# Mutating a minibinder against a deazaflavin-dependent oxidoreductase

The target is a nitroreductase family deazaflavin-dependent oxidoreductase from Actinomycetota.

Target sequence: MPMPKWWGHVNKRVFNPLTMALGKSPVLIHVGRVSGATYRTPLDAHPVDGGYLFILVYGSGSDWVRNVLAAGGARLRVDGREVELAAPRLLGEAEAFRALSEEVTRPPRLLRITEFLRMDLVTA

Starting binder: MSPSEIMDKILDILKKILLFLIKQVKKNVKSKKKQKRIIKKIISIHGWASSIVKQFFPPPVPEEQQ

Folding the sequences together gives this model.
Amino acid sequence: MPMPKWWGHVNKRVFNPLTMALGKSPVLIHVGRVSGATYRTPLDAHPVDGGYLFILVYGSGSDWVRNVLAAGGARLRVDGREVELAAPRLLGEAEAFRALSEEVTRPPRLLRITEFLRMDLVTA
Amino acid sequence: MSPSEIMDKILDILKKILLFLIKQVKKNVKSKKKQKRIIKKIISIHGWASSIVKQFFPPPVPEEQQ
Repeated sequence: MPMPKWWGHVNKRVFNPLTMALGKSPVLIHVGRVSGATYRTPLDAHPVDGGYLFILVYGSGSDWVRNVLAAGGARLRVDGREVELAAPRLLGEAEAFRALSEEVTRPPRLLRITEFLRMDLVTA
Repeated sequence: MSPSEIMDKILDILKKILLFLIKQVKKNVKSKKKQKRIIKKIISIHGWASSIVKQFFPPPVPEEQQ
């Protein structure tokens, strides 16, 4: 299934670093792996071909990452839309930056960020 | 004050610092090329500071730590 028509509007806002800095954060909607409850986590979501990529500042041990991996996906509120994401998988830095726009800066080395999460849009 | 409210206040402060620094660079740096370079650095630093704050808050609820 090709990308939905609204995808272009999301890409425009998310690819522009200043617009991203000044706009509302995307919100990840994920299901607790123990509780089954719904949690909402504001975070940056970087558009990639067919989905989104997330930079894991605190690594894959974070609760939201563990929830997404356990559930096999999550929903994302971005640019006034709610989209379904699936097929979560962890990436290293090299693979992540091959997928990311050139405008996305690499993390400062002092932060020692080595893990990234990619998910695919579930299209109709 | 909830962790979500603390996060929002910190992000708001970071945004105000970003806008203030951009304004100062535009006011005080004559070269448009140097201006653009410095502003790009400021935006990058702000972006990483914001990411650190967002992923620190909200803290996990106790039942997810079992």

Every structure and outcome here is a computer prediction, with no laboratory measurement behind it.

## Glutamate in place of Lys54, histidine in place of Gln55, tyrosine in place of Phe56

The predicted verdict on this mutant is a severely impaired binder. In the baseline (the best design so far, here the starting binder), all three positions sit on the second helix. Lys54 forms a salt bridge with target Asp44 and hydrogen-bonds to target Ser25. Gln55 hydrogen-bonds to the target backbone at Ile55 and Val57, and Phe56 rests against target Tyr58. The mutant cannot be placed reliably. Glutamate facing Asp44 is a likely liability, but the mutations cannot be judged separately.

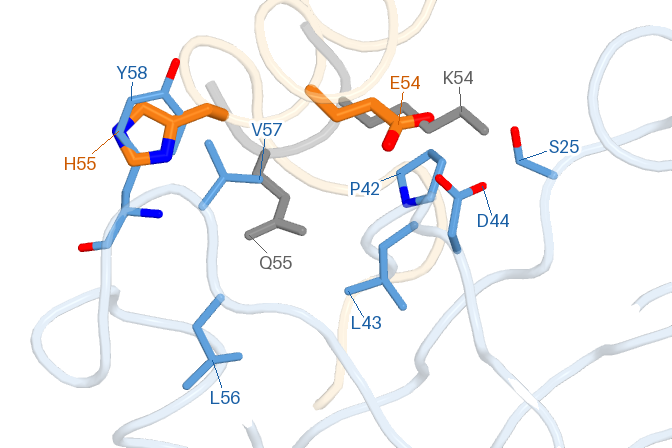
Glu54 and His55 overlaid on the baseline pose near target Asp44 and Val57, with old side chains gray, new ones orange and target residues blue. Only one of the repeated predictions is pictured each time, with dashes for its possible hydrogen bonds; the text goes by what most predictions agree on, which may be fewer bonds.

## Leucine in place of Lys54, glutamate in place of Gln55, leucine in place of Gln66

The modelled interface is plausibly less stable, and the binder's position is uncertain. Leucine cannot form Lys54's salt bridge, while glutamate keeps Gln55's shape but lacks its hydrogen-bond donor. Either could matter. Binder Gln66, at the chain's end, has no lasting contact to lose.

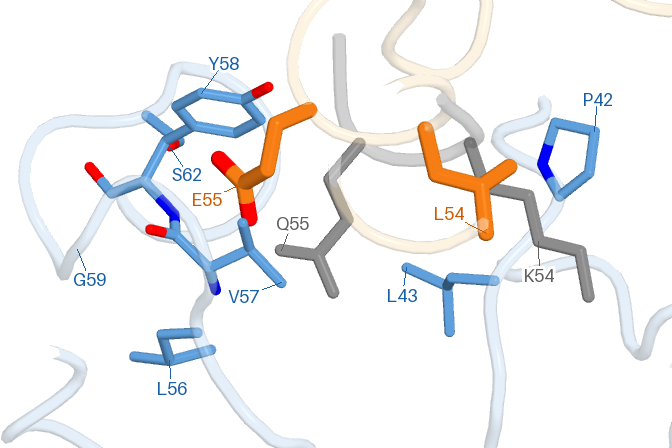
Leu54 and Glu55 overlaid on the baseline pose near target Pro42 and Val57.

## Glutamate in place of Pro58

This mutation appears to improve predicted binding. Binder Pro58 makes no consistent contact, whereas glutamate lies against target Trp64 and hydrogen-bonds to its backbone. A carboxylate suits an available backbone NH, and that gain seems to outweigh the nearby negative charge of target Asp63. Glu58 joins the baseline.

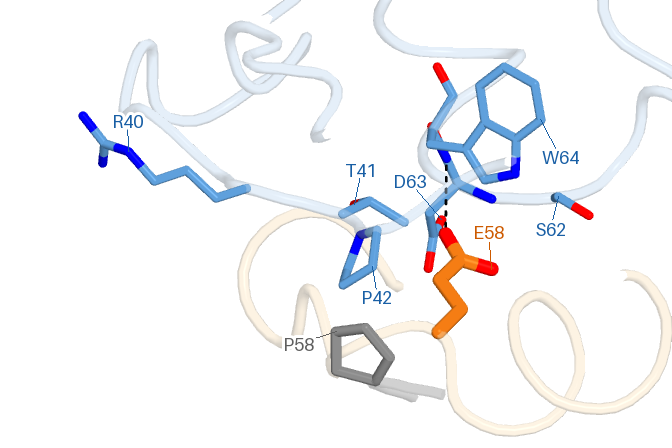
Glutamate replacing Pro58, near target Asp63 and Trp64.

## Glutamate in place of Lys15, threonine in place of Gln55, lysine in place of Glu58

The prediction is a much poorer binder, with no dependable pose. Lys15, on the binder's first helix, normally hydrogen-bonds to the backbone of target Leu22, and glutamate cannot donate that bond. Threonine is probably too short for Gln55's backbone bonds, and lysine cannot accept the bond Glu58 makes. Any of these could contribute.

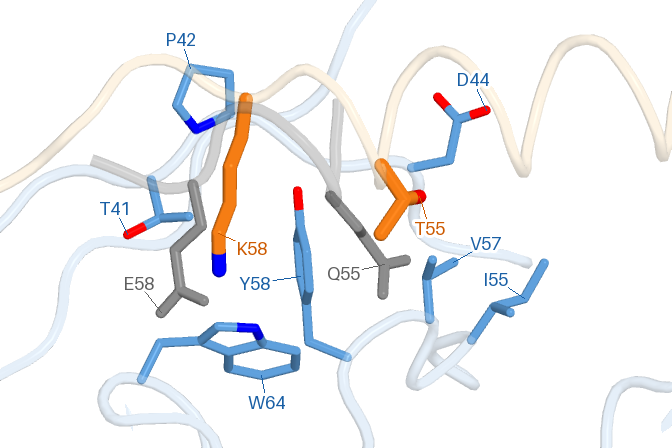
Thr55 and Lys58 near target Val57 and Trp64.

## Isoleucine in place of Leu19, aspartate in place of Ser50

The predicted interface is plausibly less stable. Binder Ile19 touches target Leu22 just as leucine does. Binder Ser50 only grazes target Asp44, but aspartate there brings like charges together. Repulsion is the likelier explanation, though neither mutation is tested alone.

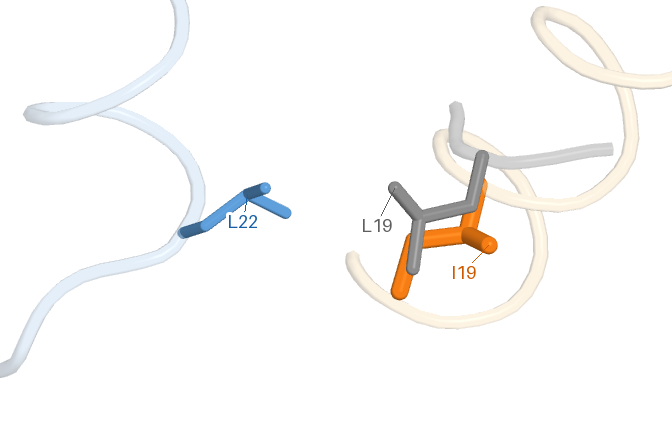
Isoleucine replacing Leu19, beside target Leu22.

## Lysine in place of Ser51

This mutation appears to impair predicted binding severely. Binder Ser51 hydrogen-bonds to target Asp44, so a positive charge might seem a natural partner, yet no reliable complex emerges. The likely lesson is that this spot has room for a small hydroxyl but not for lysine's long chain.

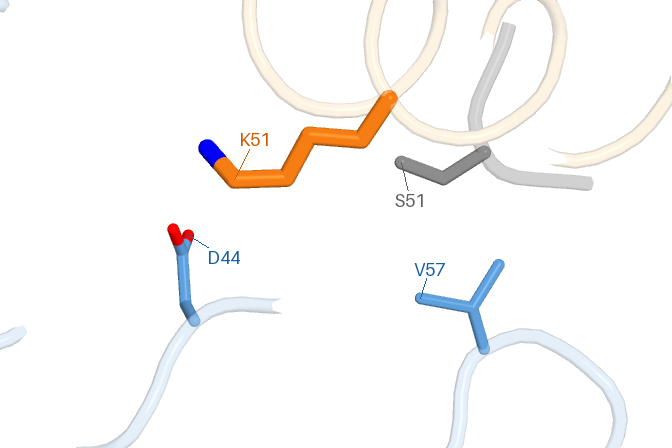
Lysine replacing Ser51, near target Asp44 and Val57.

## Glutamate in place of Leu18

The computed verdict is an impaired binder, with an uncertain pose. The binder's Leu18 only brushes the target's Leu18, Ala21 and Leu22. That patch is hydrophobic, so even a position at its edge may tolerate a charge poorly.

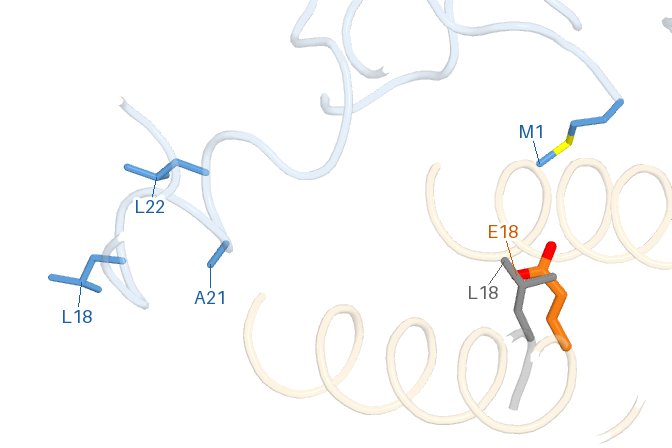
Glutamate replacing binder Leu18, near target Leu18, Ala21 and Leu22.

## Tryptophan in place of Met7, phenylalanine in place of Gln55, phenylalanine in place of Glu63

The modelled interface is plausibly far less stable, and the mutant has no trustworthy placement. In the baseline, Met7 leans on target Pro42 and Glu63 hydrogen-bonds to target Tyr39. Phenylalanine side chains can supply neither that bond nor those of Gln55, and the added rings may crowd the interface.

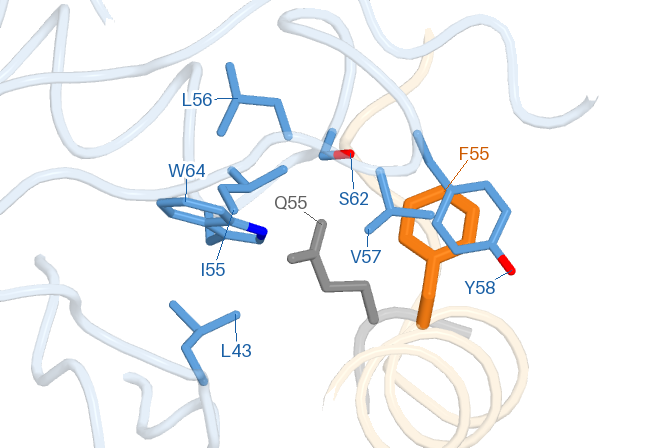
Phe55 overlaid on the baseline pose near target Val57 and Tyr58.

## Tyrosine in place of Pro60

This mutation appears to have little effect on predicted binding. Binder Pro60 skims target Tyr39, and the tyrosine finds no regular partner. The pose shifts and binder Glu58 gains contact with target Thr41, without net benefit. The baseline keeps proline.

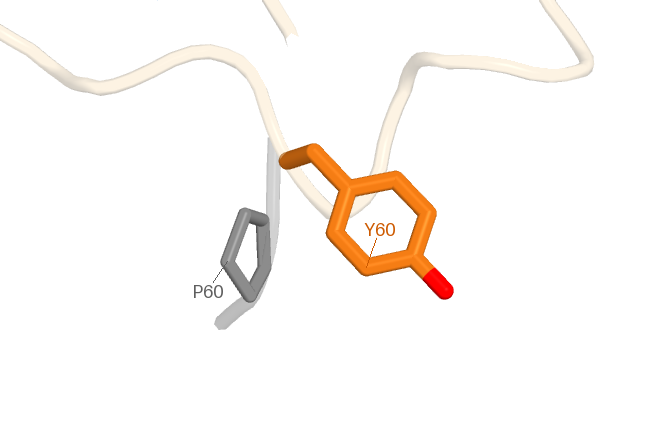
Tyrosine replacing Pro60, with the earlier binder overlaid on the new pose.

## Glycine in place of Phe56, leucine in place of Val61

The predicted verdict is an improved binder. Glycine gives up most of Phe56's contact with target Tyr58. Leu61 keeps valine's contacts with target Tyr39 and Asp63 and adds a hydrogen bond to Asp63 through its own backbone. Binder Glu58 now meets target Thr41 and escapes Asp63's charge, while binder Glu64 hydrogen-bonds to Tyr39.

Glycine's flexibility may let this stretch settle better, but the credit belongs to the pair. Both are carried forward.

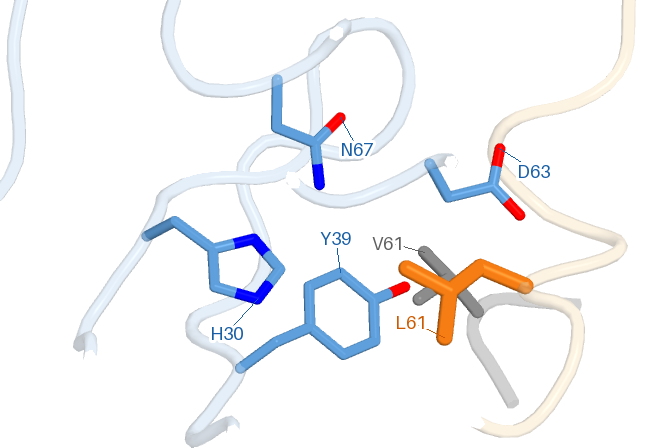
Leucine replacing Val61, near target Tyr39 and Asp63.

## Glutamine in place of Ile6, alanine in place of Glu58, glutamine in place of Pro62

The computed interface is plausibly much less stable. Binder positions 6 and 62 have no persistent contact before or after, while Ala58 loses target Trp64 and only grazes Thr41. The pose moves, costing binder Leu61 its hold on target Tyr39 and Asp63. New backbone bonds from binder Gln65 to target Asp63 and Asn67 apparently do not compensate.

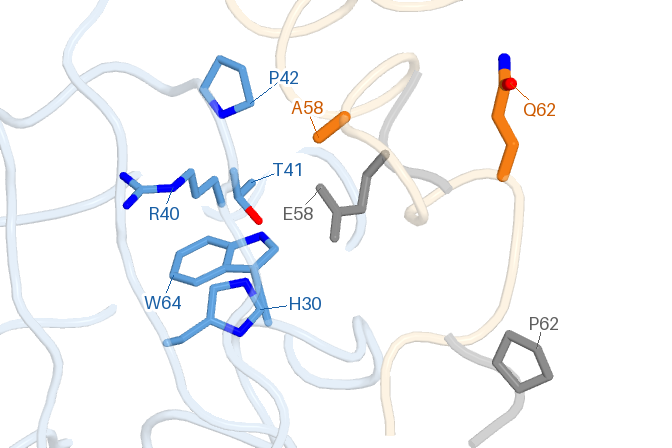
Ala58 and Gln62, with target Thr41 and Trp64.

## Tryptophan in place of Lys15, leucine in place of Glu64, tryptophan in place of Gln66

These mutations appear to impair predicted binding greatly, leaving no credible pose. Binder Glu64 normally hydrogen-bonds to the target backbone from Arg33 to Ser35, and to Tyr39, which a leucine side chain cannot do. Lys15's link to target Leu22 is also at stake, whereas Gln66 hardly touches target Val34. Lost polar contacts and added bulk are both possible causes.

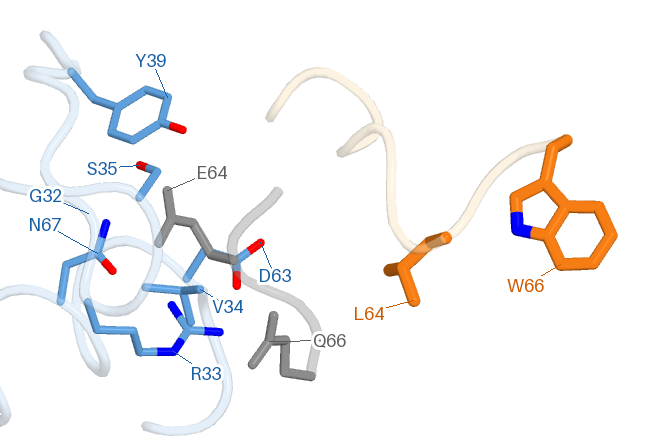
Leu64 and Trp66 overlaid on the baseline pose near target Arg33, Ser35 and Tyr39.

## Glycine in place of Leu21, alanine in place of Glu58

The prediction is a roughly equivalent binder, and the baseline stands. Binder position 21 stays out of the interface. Ala58 loses target Thr41 but keeps Trp64, and binder Pro59 and Pro60 pick up contacts with target Thr41, Tyr39 and Asp63, perhaps offsetting losses elsewhere. Alanine at 58 is therefore unlikely to explain the earlier large drop by itself.

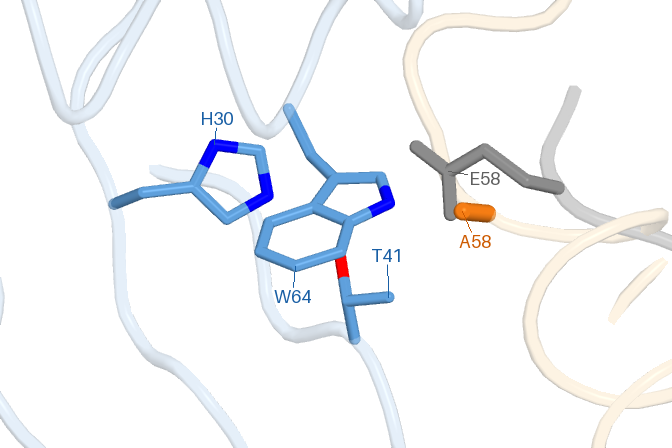
Alanine replacing Glu58, near target Thr41 and Trp64.

## Arginine in place of Gln55

The modelled interface is plausibly far less stable, with no reliable binding position. Here binder Gln55 is finally changed alone. It nestles against target Leu43, Val57 and Tyr58 while bonding to the backbone of Ile55 and Val57. Its compact amide both donates and accepts hydrogen bonds, which a longer, donor-only arginine probably cannot imitate.

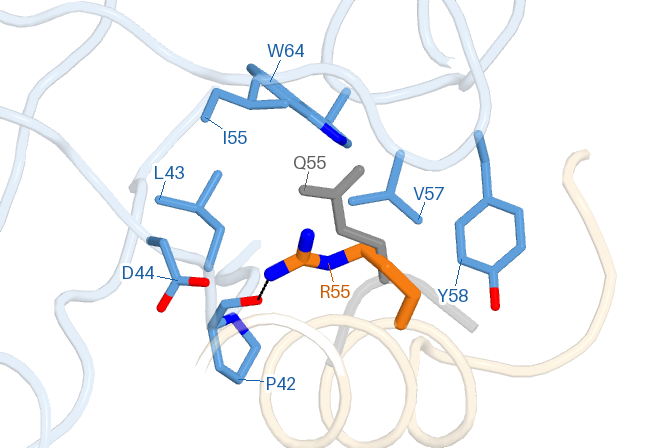
Arginine replacing Gln55, near target Ile55, Val57 and Tyr58.

## Glutamine in place of Met7

This mutation appears to impair predicted binding. Binder Met7 sits against target Pro42, which glutamine scarcely reaches, and binder Ile22 loses contact with target Leu18. The proline ring seems to prefer a nonpolar neighbour, even over a polar one of similar length.

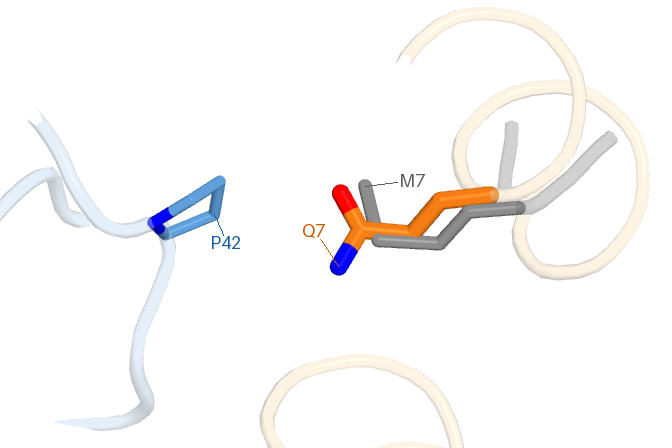
Glutamine replacing Met7, beside target Pro42.

## Arginine in place of Gln65

The computed verdict is an essentially equivalent binder, so glutamine stays. Binder Gln65's hydrogen bond to target Asp63 becomes a salt bridge, while binder Ile22 loses target Leu18. Trading one polar contact for another may gain little, since water competes for both.

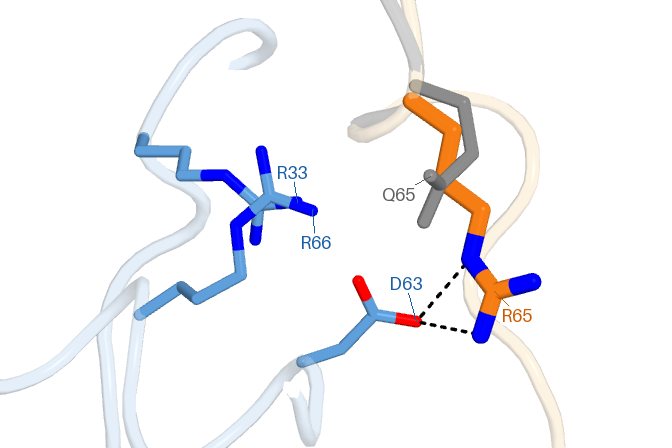
Arginine replacing Gln65, near target Arg33, Asp63 and Arg66.

## Alanine in place of Ile45, leucine in place of Pro60, glutamine in place of Pro62

The predicted interface is plausibly much more stable. Neither Ala45 nor Leu60 contacts the target consistently, but Gln62, unlike the proline, lies against target Tyr39 and hydrogen-bonds to Asp63. The pose shifts: binder Leu61 moves from Tyr39 to target Pro42, and binder Gln65 bonds to the backbone of target Arg40. Binder Glu58 again approaches Asp63's charge.

Removing two prolines may free the backbone to follow this surface. Gln62 makes no such contacts in the earlier mutant that carries it, so context evidently matters. All three mutations enter the baseline.

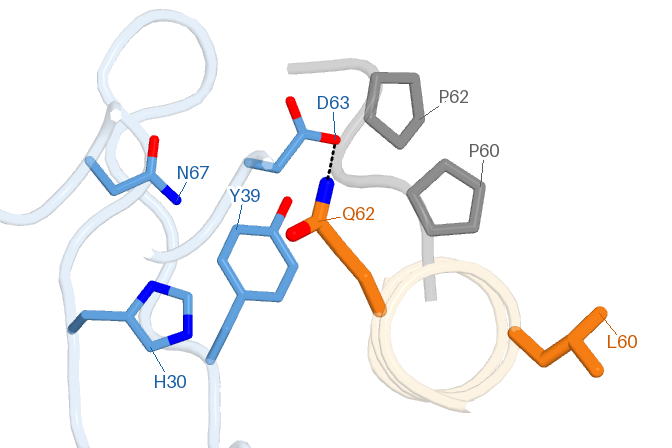
Leu60 and Gln62, with target Tyr39 and Asp63 and the earlier binder overlaid on the new pose.

## Tyrosine in place of Gln65

This mutation appears to impair predicted binding sharply. Binder Gln65 now lies along target Tyr39 and Arg40 and bonds to the latter's backbone, whereas tyrosine only brushes Arg40. Binder Gln62 also loses target Asp63, and Gln66 loses its packing on Tyr39. A rigid ring seems to disturb this cluster of glutamines.

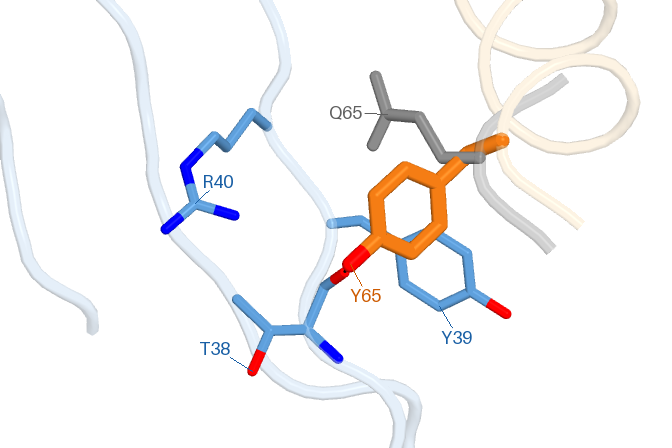
Tyrosine replacing Gln65, near target Tyr39 and Arg40.

## Tyrosine in place of Glu58, tyrosine in place of Gln66

The prediction is a greatly impaired binder. The binder's Tyr58 touches target Pro42, abandoning glutamate's contacts with Thr41 and Trp64. Its Tyr66 leaves target Tyr39 for Arg33, Val34, Ser35 and Asp63. Meanwhile binder Met7 and Leu61 both lose Pro42, so the new contacts may come at the expense of better ones.

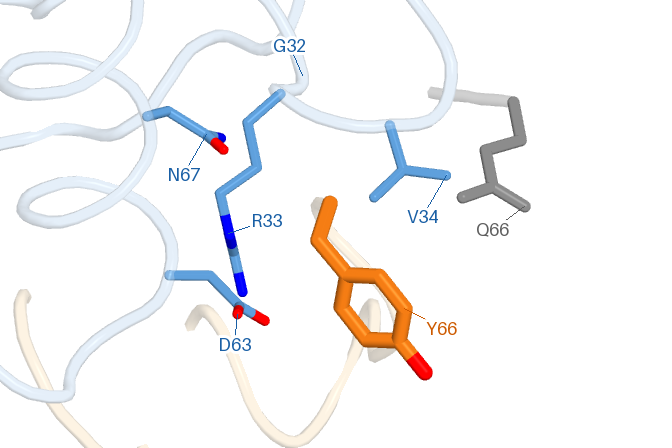
Tyrosine replacing Gln66, near target Arg33 and Val34, with the earlier binder overlaid on the new pose.

## What the predictions favor

The best design carries Ala45, Gly56, Glu58, Leu60, Leu61 and Gln62. It is predicted to bind far better than the starting binder, with a confidently modelled interface.

Final binder: MSPSEIMDKILDILKKILLFLIKQVKKNVKSKKKQKRIIKKIISAHGWASSIVKQGFEPLLQEEQQ

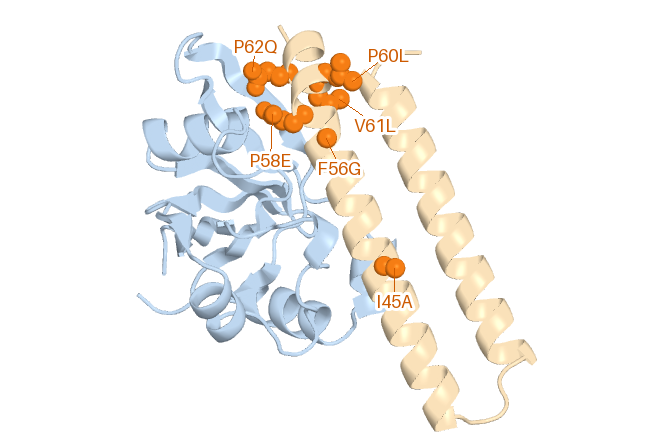
The final complex, with the target pale blue, the binder pale orange and side chains that differ from the start as orange spheres.

The predictions favor keeping the second helix's polar contacts: a small hydroxyl at binder position 51 for target Asp44, glutamine at 55 for the target backbone, and probably lysine at 54, which is only changed alongside other residues. Binder Trp48 lies against target Ile55, Arg106 to Pro108 and Ile113, though no mutant tests it.

They also favor nonpolar side chains at binder positions 7 and 61 for target Pro42, and at 18, 19, 22 and 43 around target Leu18 and Leu22, with Lys15 bonding to the nearby backbone. Toward the binder's end, they favor fewer prolines, glutamate at 58 for target Trp64 (alanine can be tolerated), and glutamines at 62, 65 and 66 for target Tyr39, Arg40 and Asp63.

The changes to avoid, on these predictions, are acids facing target Asp44 or the hydrophobic patch, long basic side chains at binder positions 51 and 55, and aromatic rings in place of polar residues that already make hydrogen bonds.